The starting design was a nanobody against a DUF6694 family lipoprotein from Proteus.

Target sequence: MKKFLTVAVLSLFLIGCGEAKFKASSTDEIKQSMQLMKEELPAEQFAQLQKAVLKAMFEVGSTKGSDQEKQQLFKDKLDGKTAKEIIEMAEKK

Starting nanobody: QVQLQESGGGLVQAGGSLRLSCAASAAISSFIGVGWYRQAPGKERAAAAAAYGDGSTIAADSVKGRFTISRDNAKNTVYLQMNSLKPEDTAVYYCAAVDLMGPDLPYWGQGTQVTVSS

Here is the predicted structure of the unmutated complex.
Amino acid sequence: MKKFLTVAVLSLFLIGCGEAKFKASSTDEIKQSMQLMKEELPAEQFAQLQKAVLKAMFEVGSTKGSDQEKQQLFKDKLDGKTAKEIIEMAEKK
Amino acid sequence: QVQLQESGGGLVQAGGSLRLSCAASAAISSFIGVGWYRQAPGKERAAAAAAYGDGSTIAADSVKGRFTISRDNAKNTVYLQMNSLKPEDTAVYYCAAVDLMGPDLPYWGQGTQVTVSS
Repeated sequence: MKKFLTVAVLSLFLIGCGEAKFKASSTDEIKQSMQLMKEELPAEQFAQLQKAVLKAMFEVGSTKGSDQEKQQLFKDKLDGKTAKEIIEMAEKK
Repeated sequence: QVQLQESGGGLVQAGGSLRLSCAASAAISSFIGVGWYRQAPGKERAAAAAAYGDGSTIAADSVKGRFTISRDNAKNTVYLQMNSLKPEDTAVYYCAAVDLMGPDLPYWGQGTQVTVSS
């Protein structure tokens, strides 16, 4: 019983719901965030995440502004968010 | 290495139509998104339209209802149908393909010129 409870707690901890945070300050950080979340999510939720991030990229890309302003806007939308928060944000208009 | 090649640009009168094509050297089904960006003279490159891997699409407000993106996975080609063209649509149009875990974000084509005369 104690061993199963310990494993269950570690398994919940390793699922990563609410623990992994998206880092959006550079292309390398975006790639690393996607790789981390791919390992933590079921395939269906990872596909939803990819679409959500792509939607954010398009929304930022369609705004006026310099590359630096667009990078900051993208960071403001995604940086520090969990995969669940990003998916939920994209489901709203 | 992914290569994208645009074609179909040219000179057209306002109110006219053009269809742009983008041929890809890799399977376009392997990207989570493909799309078109444009750069008007003296302006920054901006997103115009995109298609997601699930077949849904999005367009910028400035082209919504006038531009339609589509793809043919068998031919590895992305299309942009541009209708009711306006002089403000004059730009170099770039094909883009997105892999969020790839070395480039996005992969870019070389661009094709679209010129809309009044």

Residues are numbered sequentially along each chain, not by an antibody scheme. All structures, and every verdict on whether binding rose, fell or held, came from computation rather than measurement.

The nanobody sat on a largely helical surface. In CDR3, V98, L100, M101 and L105 covered a mostly hydrophobic patch that included target I30, M34, F46, V53, L54 and M57, while I32 of CDR1 met target Q50 and L54. In CDR2, A50 and I58 lay against target F58, and Y52, D54 and S56 gathered around target K51. Framework residues E44, R45 and A47 also reached the target. Each mutant was compared with its parent, the best design up to that point.

## Y52E+V98F

The Y52E+V98F mutant's predicted grip was far looser than the parent's. Y52 had rested against target K51, L54 and K55, whereas E52 kept only L54. F98 reached beyond target L54 to M57 and F58, but the pose shifted and S56 lost its hydrogen bond to target K51. Lost aromatic surface or added bulk could have been responsible.

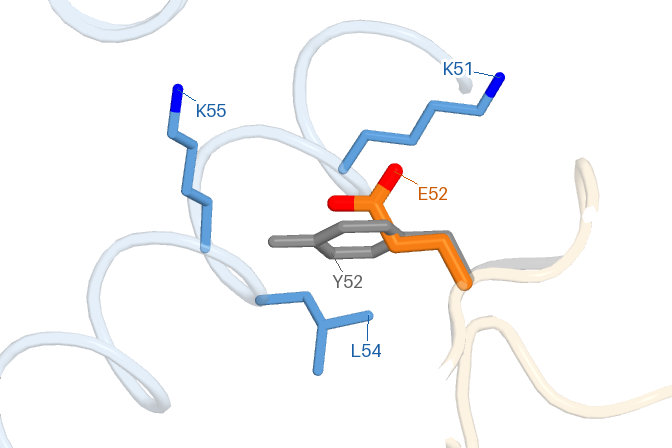
Y52E beside target K51, L54 and K55, with the old side chain gray, the new one orange and target residues blue. In every panel, a dashed line is a polar contact in that particular model; the discussion ignores those that don't recur across predictions.

## S56V+L100A

Seemingly, the S56V+L100A mutant's modelled affinity was much lower. Valine removed the hydroxyl that bonded to target K51, and alanine removed most of the side chain that met target M34, Q50 and V53. No reliable pose emerged, and the mutations' effects could not be separated.

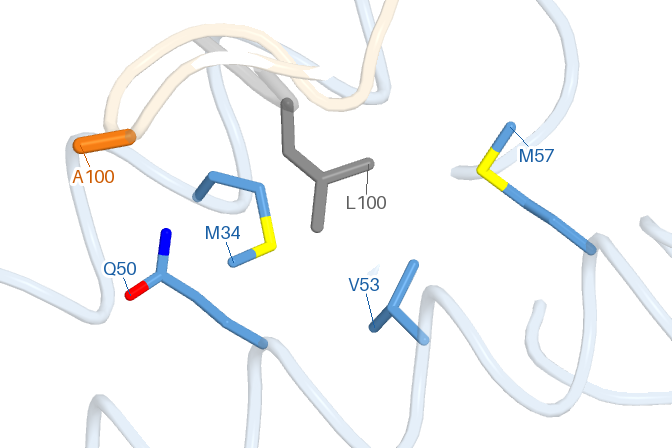
L100A, laid onto the parent's pose, with target M34, Q50, V53 and M57.

## I32V

In silico, the I32V mutant's affinity improved, and it became the parent. Although a methyl group shorter, V32 still touched target Q50 and L54. These unchanged contacts did not explain the gain.

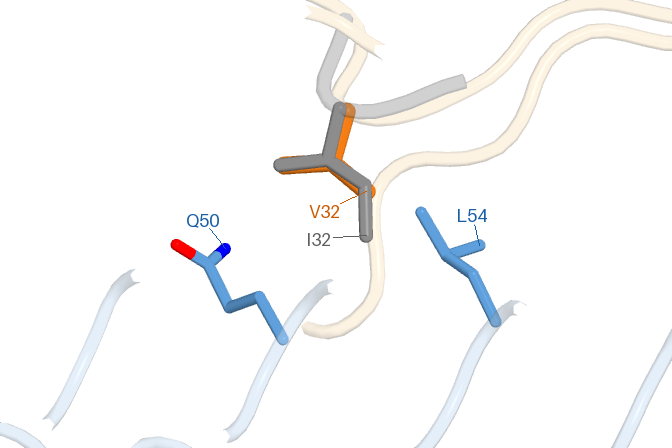
I32V with target Q50 and L54.

## L100Y

L100Y loosened the predicted grip sharply. Tyrosine kept target M34 but lost Q50 and V53, and neighboring M101 came away from target K38 and F46. The ring was probably a poor fit for the space leucine had filled.

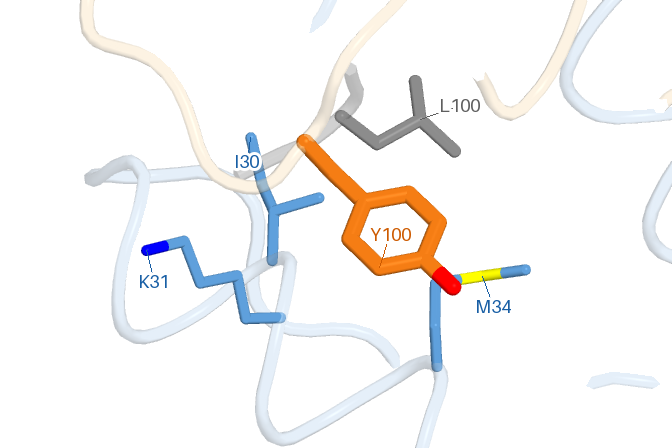
L100Y, with the parent laid onto the new pose, near target I30, K31 and M34.

## L100I

The L100I mutant's computed affinity appeared far lower than the parent's. Isoleucine retained leucine's partners and added target L54, yet M101 lost target K38 and F46, and V98 lost the contact it made with target M57 in the parent. Branching closer to the backbone may have displaced the loop, suggesting that shape mattered as well as hydrophobicity.

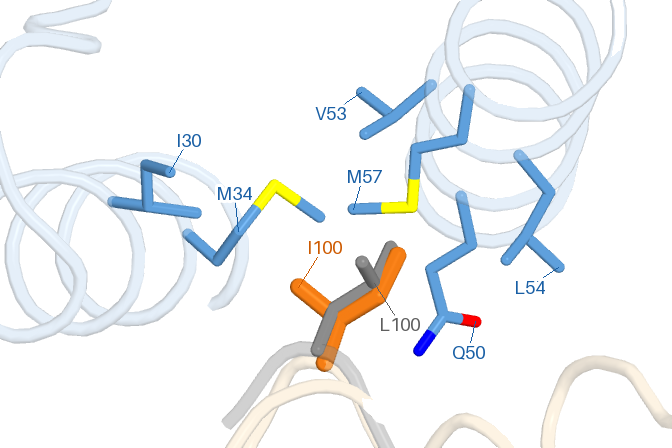
L100I among target I30, M34, Q50, V53, L54 and M57.

## V98I+G102L

In silico, affinity declined steeply with V98I+G102L. I98 held target L54 but not M57, and L102 made no lasting contact where glycine had grazed target K31. L100 picked up target M57, but L105 lost both it and I30. Either enlargement could have unsettled CDR3.

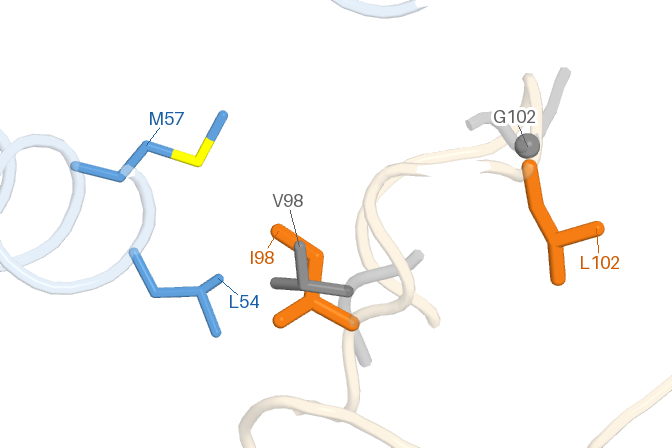
V98I+G102L with target L54 and M57.

## M101S

The M101S mutant was predicted to hold the target far more loosely. Methionine had stretched across target M34, Q35, K38 and F46. Short, polar serine held none of them steadily, and L105 also lost target M57. The long, flexible side chain apparently anchored the loop.

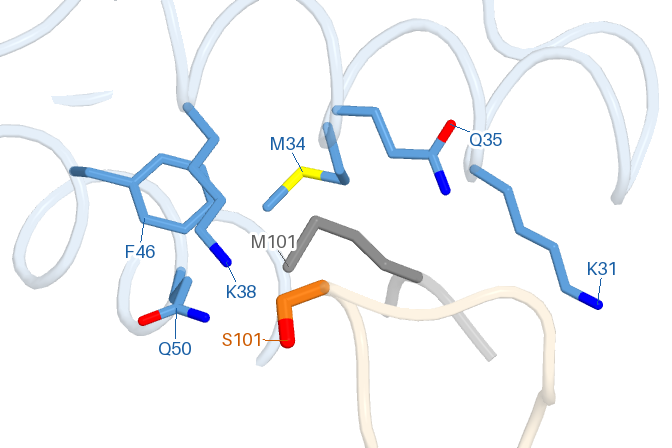
M101S with target M34, Q35, K38, F46 and nearby residues.

## Y52F+I58V

Modelled affinity seemed about the same for Y52F+I58V, and the parent was kept. F52 preserved the contacts with target K51, L54 and K55, and V58 still met target F58. The tyrosine hydroxyl looked dispensable, at least in this pairing.

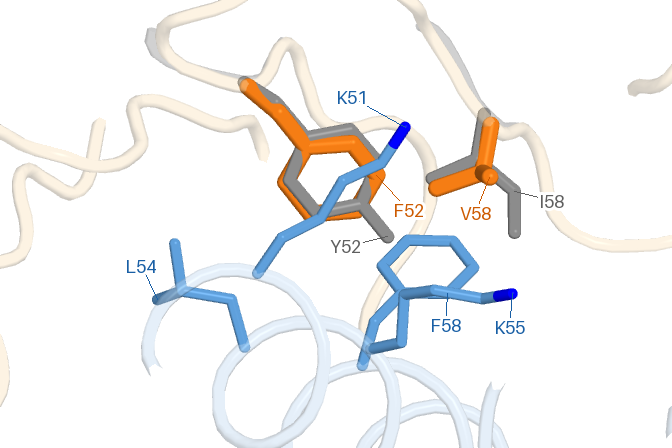
Y52F+I58V with target K51, L54, K55 and F58.

## G102A

In silico, the G102A mutant fell far below the parent in affinity. Alanine, like glycine, only brushed target K31, but V98 lost target M57, M101 lost target K38, and L105 lost target I30. Such scattered effects from a methyl group suggested that the loop needed a backbone conformation accessible to glycine.

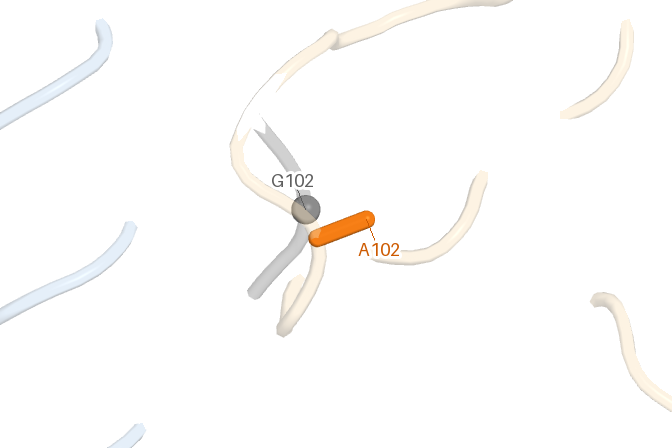
G102A, with no target residue close enough to draw.

## D54E

D54E left the predicted grip looser than before. Aspartate had formed a salt bridge with target K51, whereas glutamate made no stable contact. The hydrogen bond from S56 to that lysine also vanished, as did Y52's contact with target K55. With the charge unchanged, the extra length probably misplaced the carboxylate.

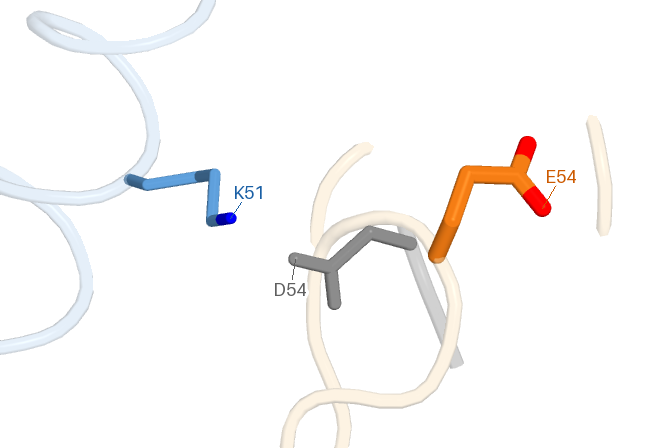
D54E with target K51.

## I58L

The I58L mutant's computed affinity came out higher, making it the parent. Leucine stayed against target F58. Y52 gained a hydrogen bond to the backbone of target K51 but left K55, and S56 lost its bond to target K51. Leucine may have fitted the aromatic ring better, though these mixed changes left the cause uncertain.

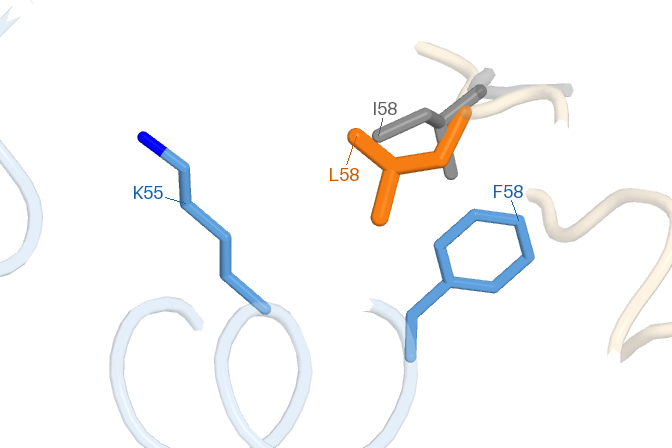
I58L with target K55 and F58.

## L105F

In silico, affinity declined with L105F. Phenylalanine kept target I30 and M57 and added T27, and S56 regained its bond to target K51, while framework E44 lost target S66. The contacts gave no clear reason for the decline.

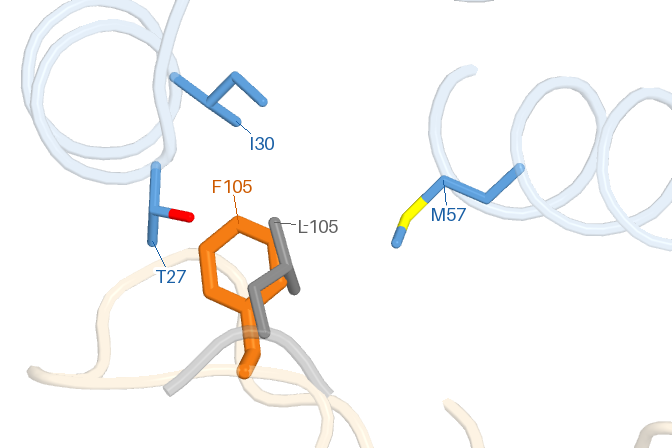
L105F with target T27, I30 and M57.

## L100D

The L100D mutant's predicted hold was weaker than the parent's. Aspartate traded target M34, Q50 and V53 for a salt bridge with K38. P103 gained target I30, but L105 lost it along with M57, and V32 lost target Q50. The salt bridge may have softened the loss, which was smaller than with tyrosine or isoleucine, without replacing leucine's fit.

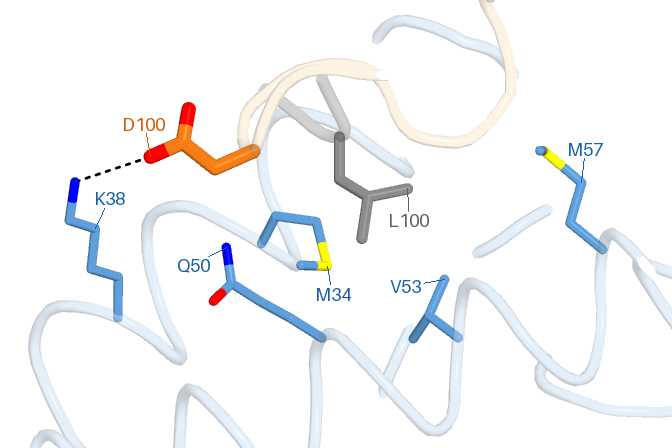
L100D with target M34, K38, Q50, V53 and M57.

## G102Q

Seemingly, G102Q lowered the modelled affinity a great deal. Glutamine found no steady partner. L100 gained target M57, but M101 lost target K38, and L105 lost target I30 and M57. A polar side chain thus fared as poorly as alanine, again pointing to the backbone's need for glycine.

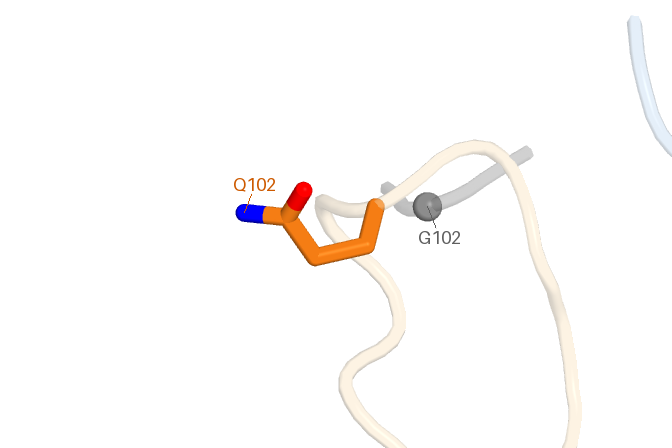
G102Q, with no target residue near enough to show.

## V98L

In silico, the V98L mutant's affinity dropped far below the parent's. Leucine still touched target L54 and M57, but the loop rearranged. L100 gained target M57, L105 exchanged it for T27, and P103 formed a backbone hydrogen bond to target K31. The larger side chain may have crowded its neighbors, consistent with the earlier pairs containing F98 or I98.

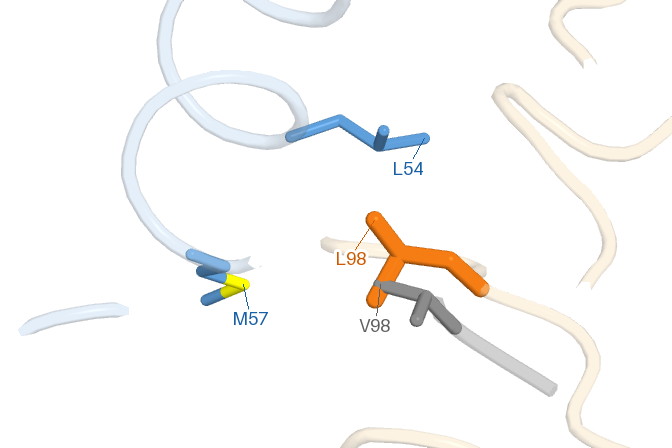
V98L with target L54 and M57.

## A59Q

The A59Q mutant's predicted grip was neither tighter nor looser, so the parent stayed. Both side chains only skimmed target F58, and this CDR2 position appeared peripheral.

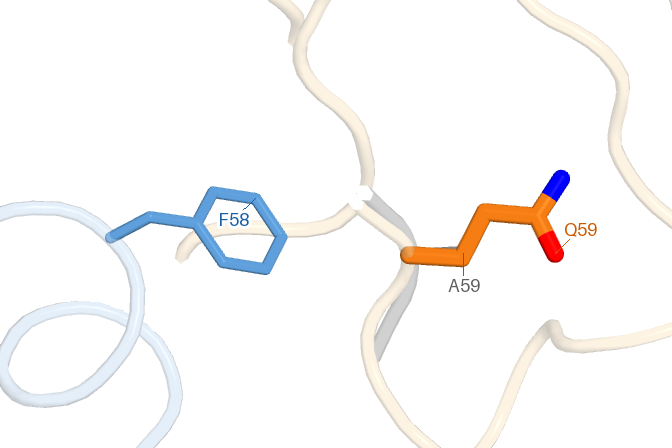
A59Q near target F58.

## L58R+M101L

Computed affinity appeared lower for L58R+M101L. R58 still lay against target F58, while L101 kept target M34 and Q35 but fell short of K38 and F46. Y52 moved from target K51 to K55, and S56 bonded to K51 again. Leucine's shorter reach was a plausible cause, but the arginine may have contributed.

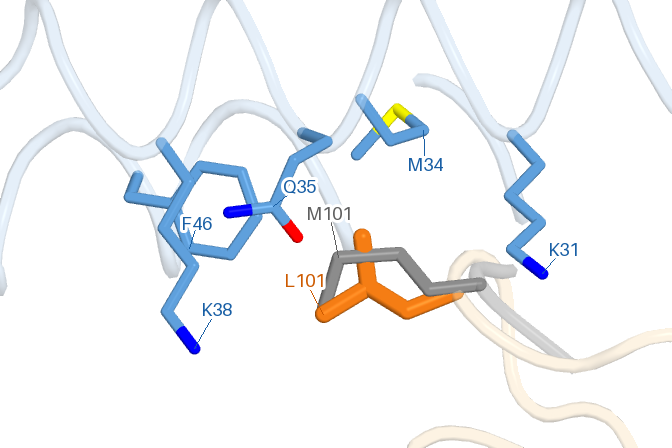
M101L with target K31, M34, Q35, K38 and F46.

## A50I+Y52V

In silico, the A50I+Y52V mutant's affinity improved over the parent's, and both mutations were kept. I50 presented a larger hydrophobic side chain to target F58. V52 gave up tyrosine's hydrogen bond to the target backbone but still met target K51 and L54. D54 settled against target K51, S56 regained its bond to it, and L58 reached target K55. Growing one side chain while shrinking its neighbor may have improved the fit, though neither was tested alone.

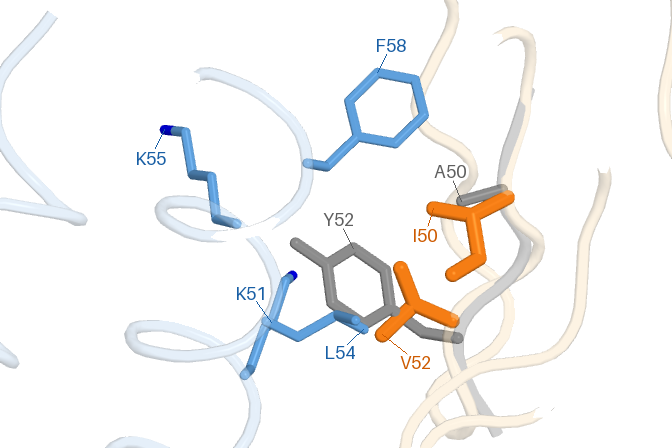
A50I+Y52V with target K51, L54, K55 and F58.

## What the predictions favored

The best design carried I32V+A50I+Y52V+I58L. It was predicted to bind far better than the starting nanobody, with a confidently modelled interface.

Final nanobody: QVQLQESGGGLVQAGGSLRLSCAASAAISSFVGVGWYRQAPGKERAAAAIAVGDGSTLAADSVKGRFTISRDNAKNTVYLQMNSLKPEDTAVYYCAAVDLMGPDLPYWGQGTQVTVSS

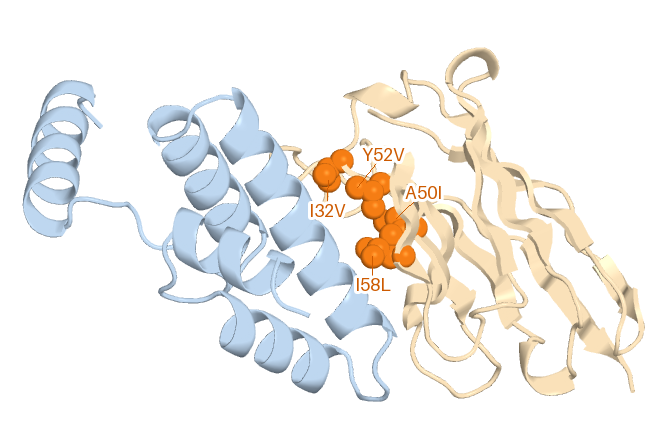
The final complex, with the target pale blue, the nanobody pale orange and the mutated side chains as orange spheres.

The predictions favored a closely fitted, hydrophobic CDR3. That meant compact V98 against target L54 and M57, L100 against target M34, Q50 and V53, long M101 reaching target K38 and F46, and L105 against target I30 and M57, with glycine at binder position 102.

Elsewhere they favored aliphatic side chains: V32 beside target Q50 and L54, I50 and L58 around target F58, and V52, paired with I50, against target K51 and L54. Target K51 was best served by the short carboxylate of D54, accompanied in the final design by the S56 hydroxyl. Framework R45 and A47 made hydrogen bonds through their backbones to target K70 and G61, but were never varied.

The changes to avoid were added bulk at binder positions 98 and 105, a different shape or a charge at 100, less reach at 101, a side chain at 102 and a longer acid at 54. In CDR3, even conservative mutations lowered predicted affinity, and new contacts did not make up for disturbing the existing fit.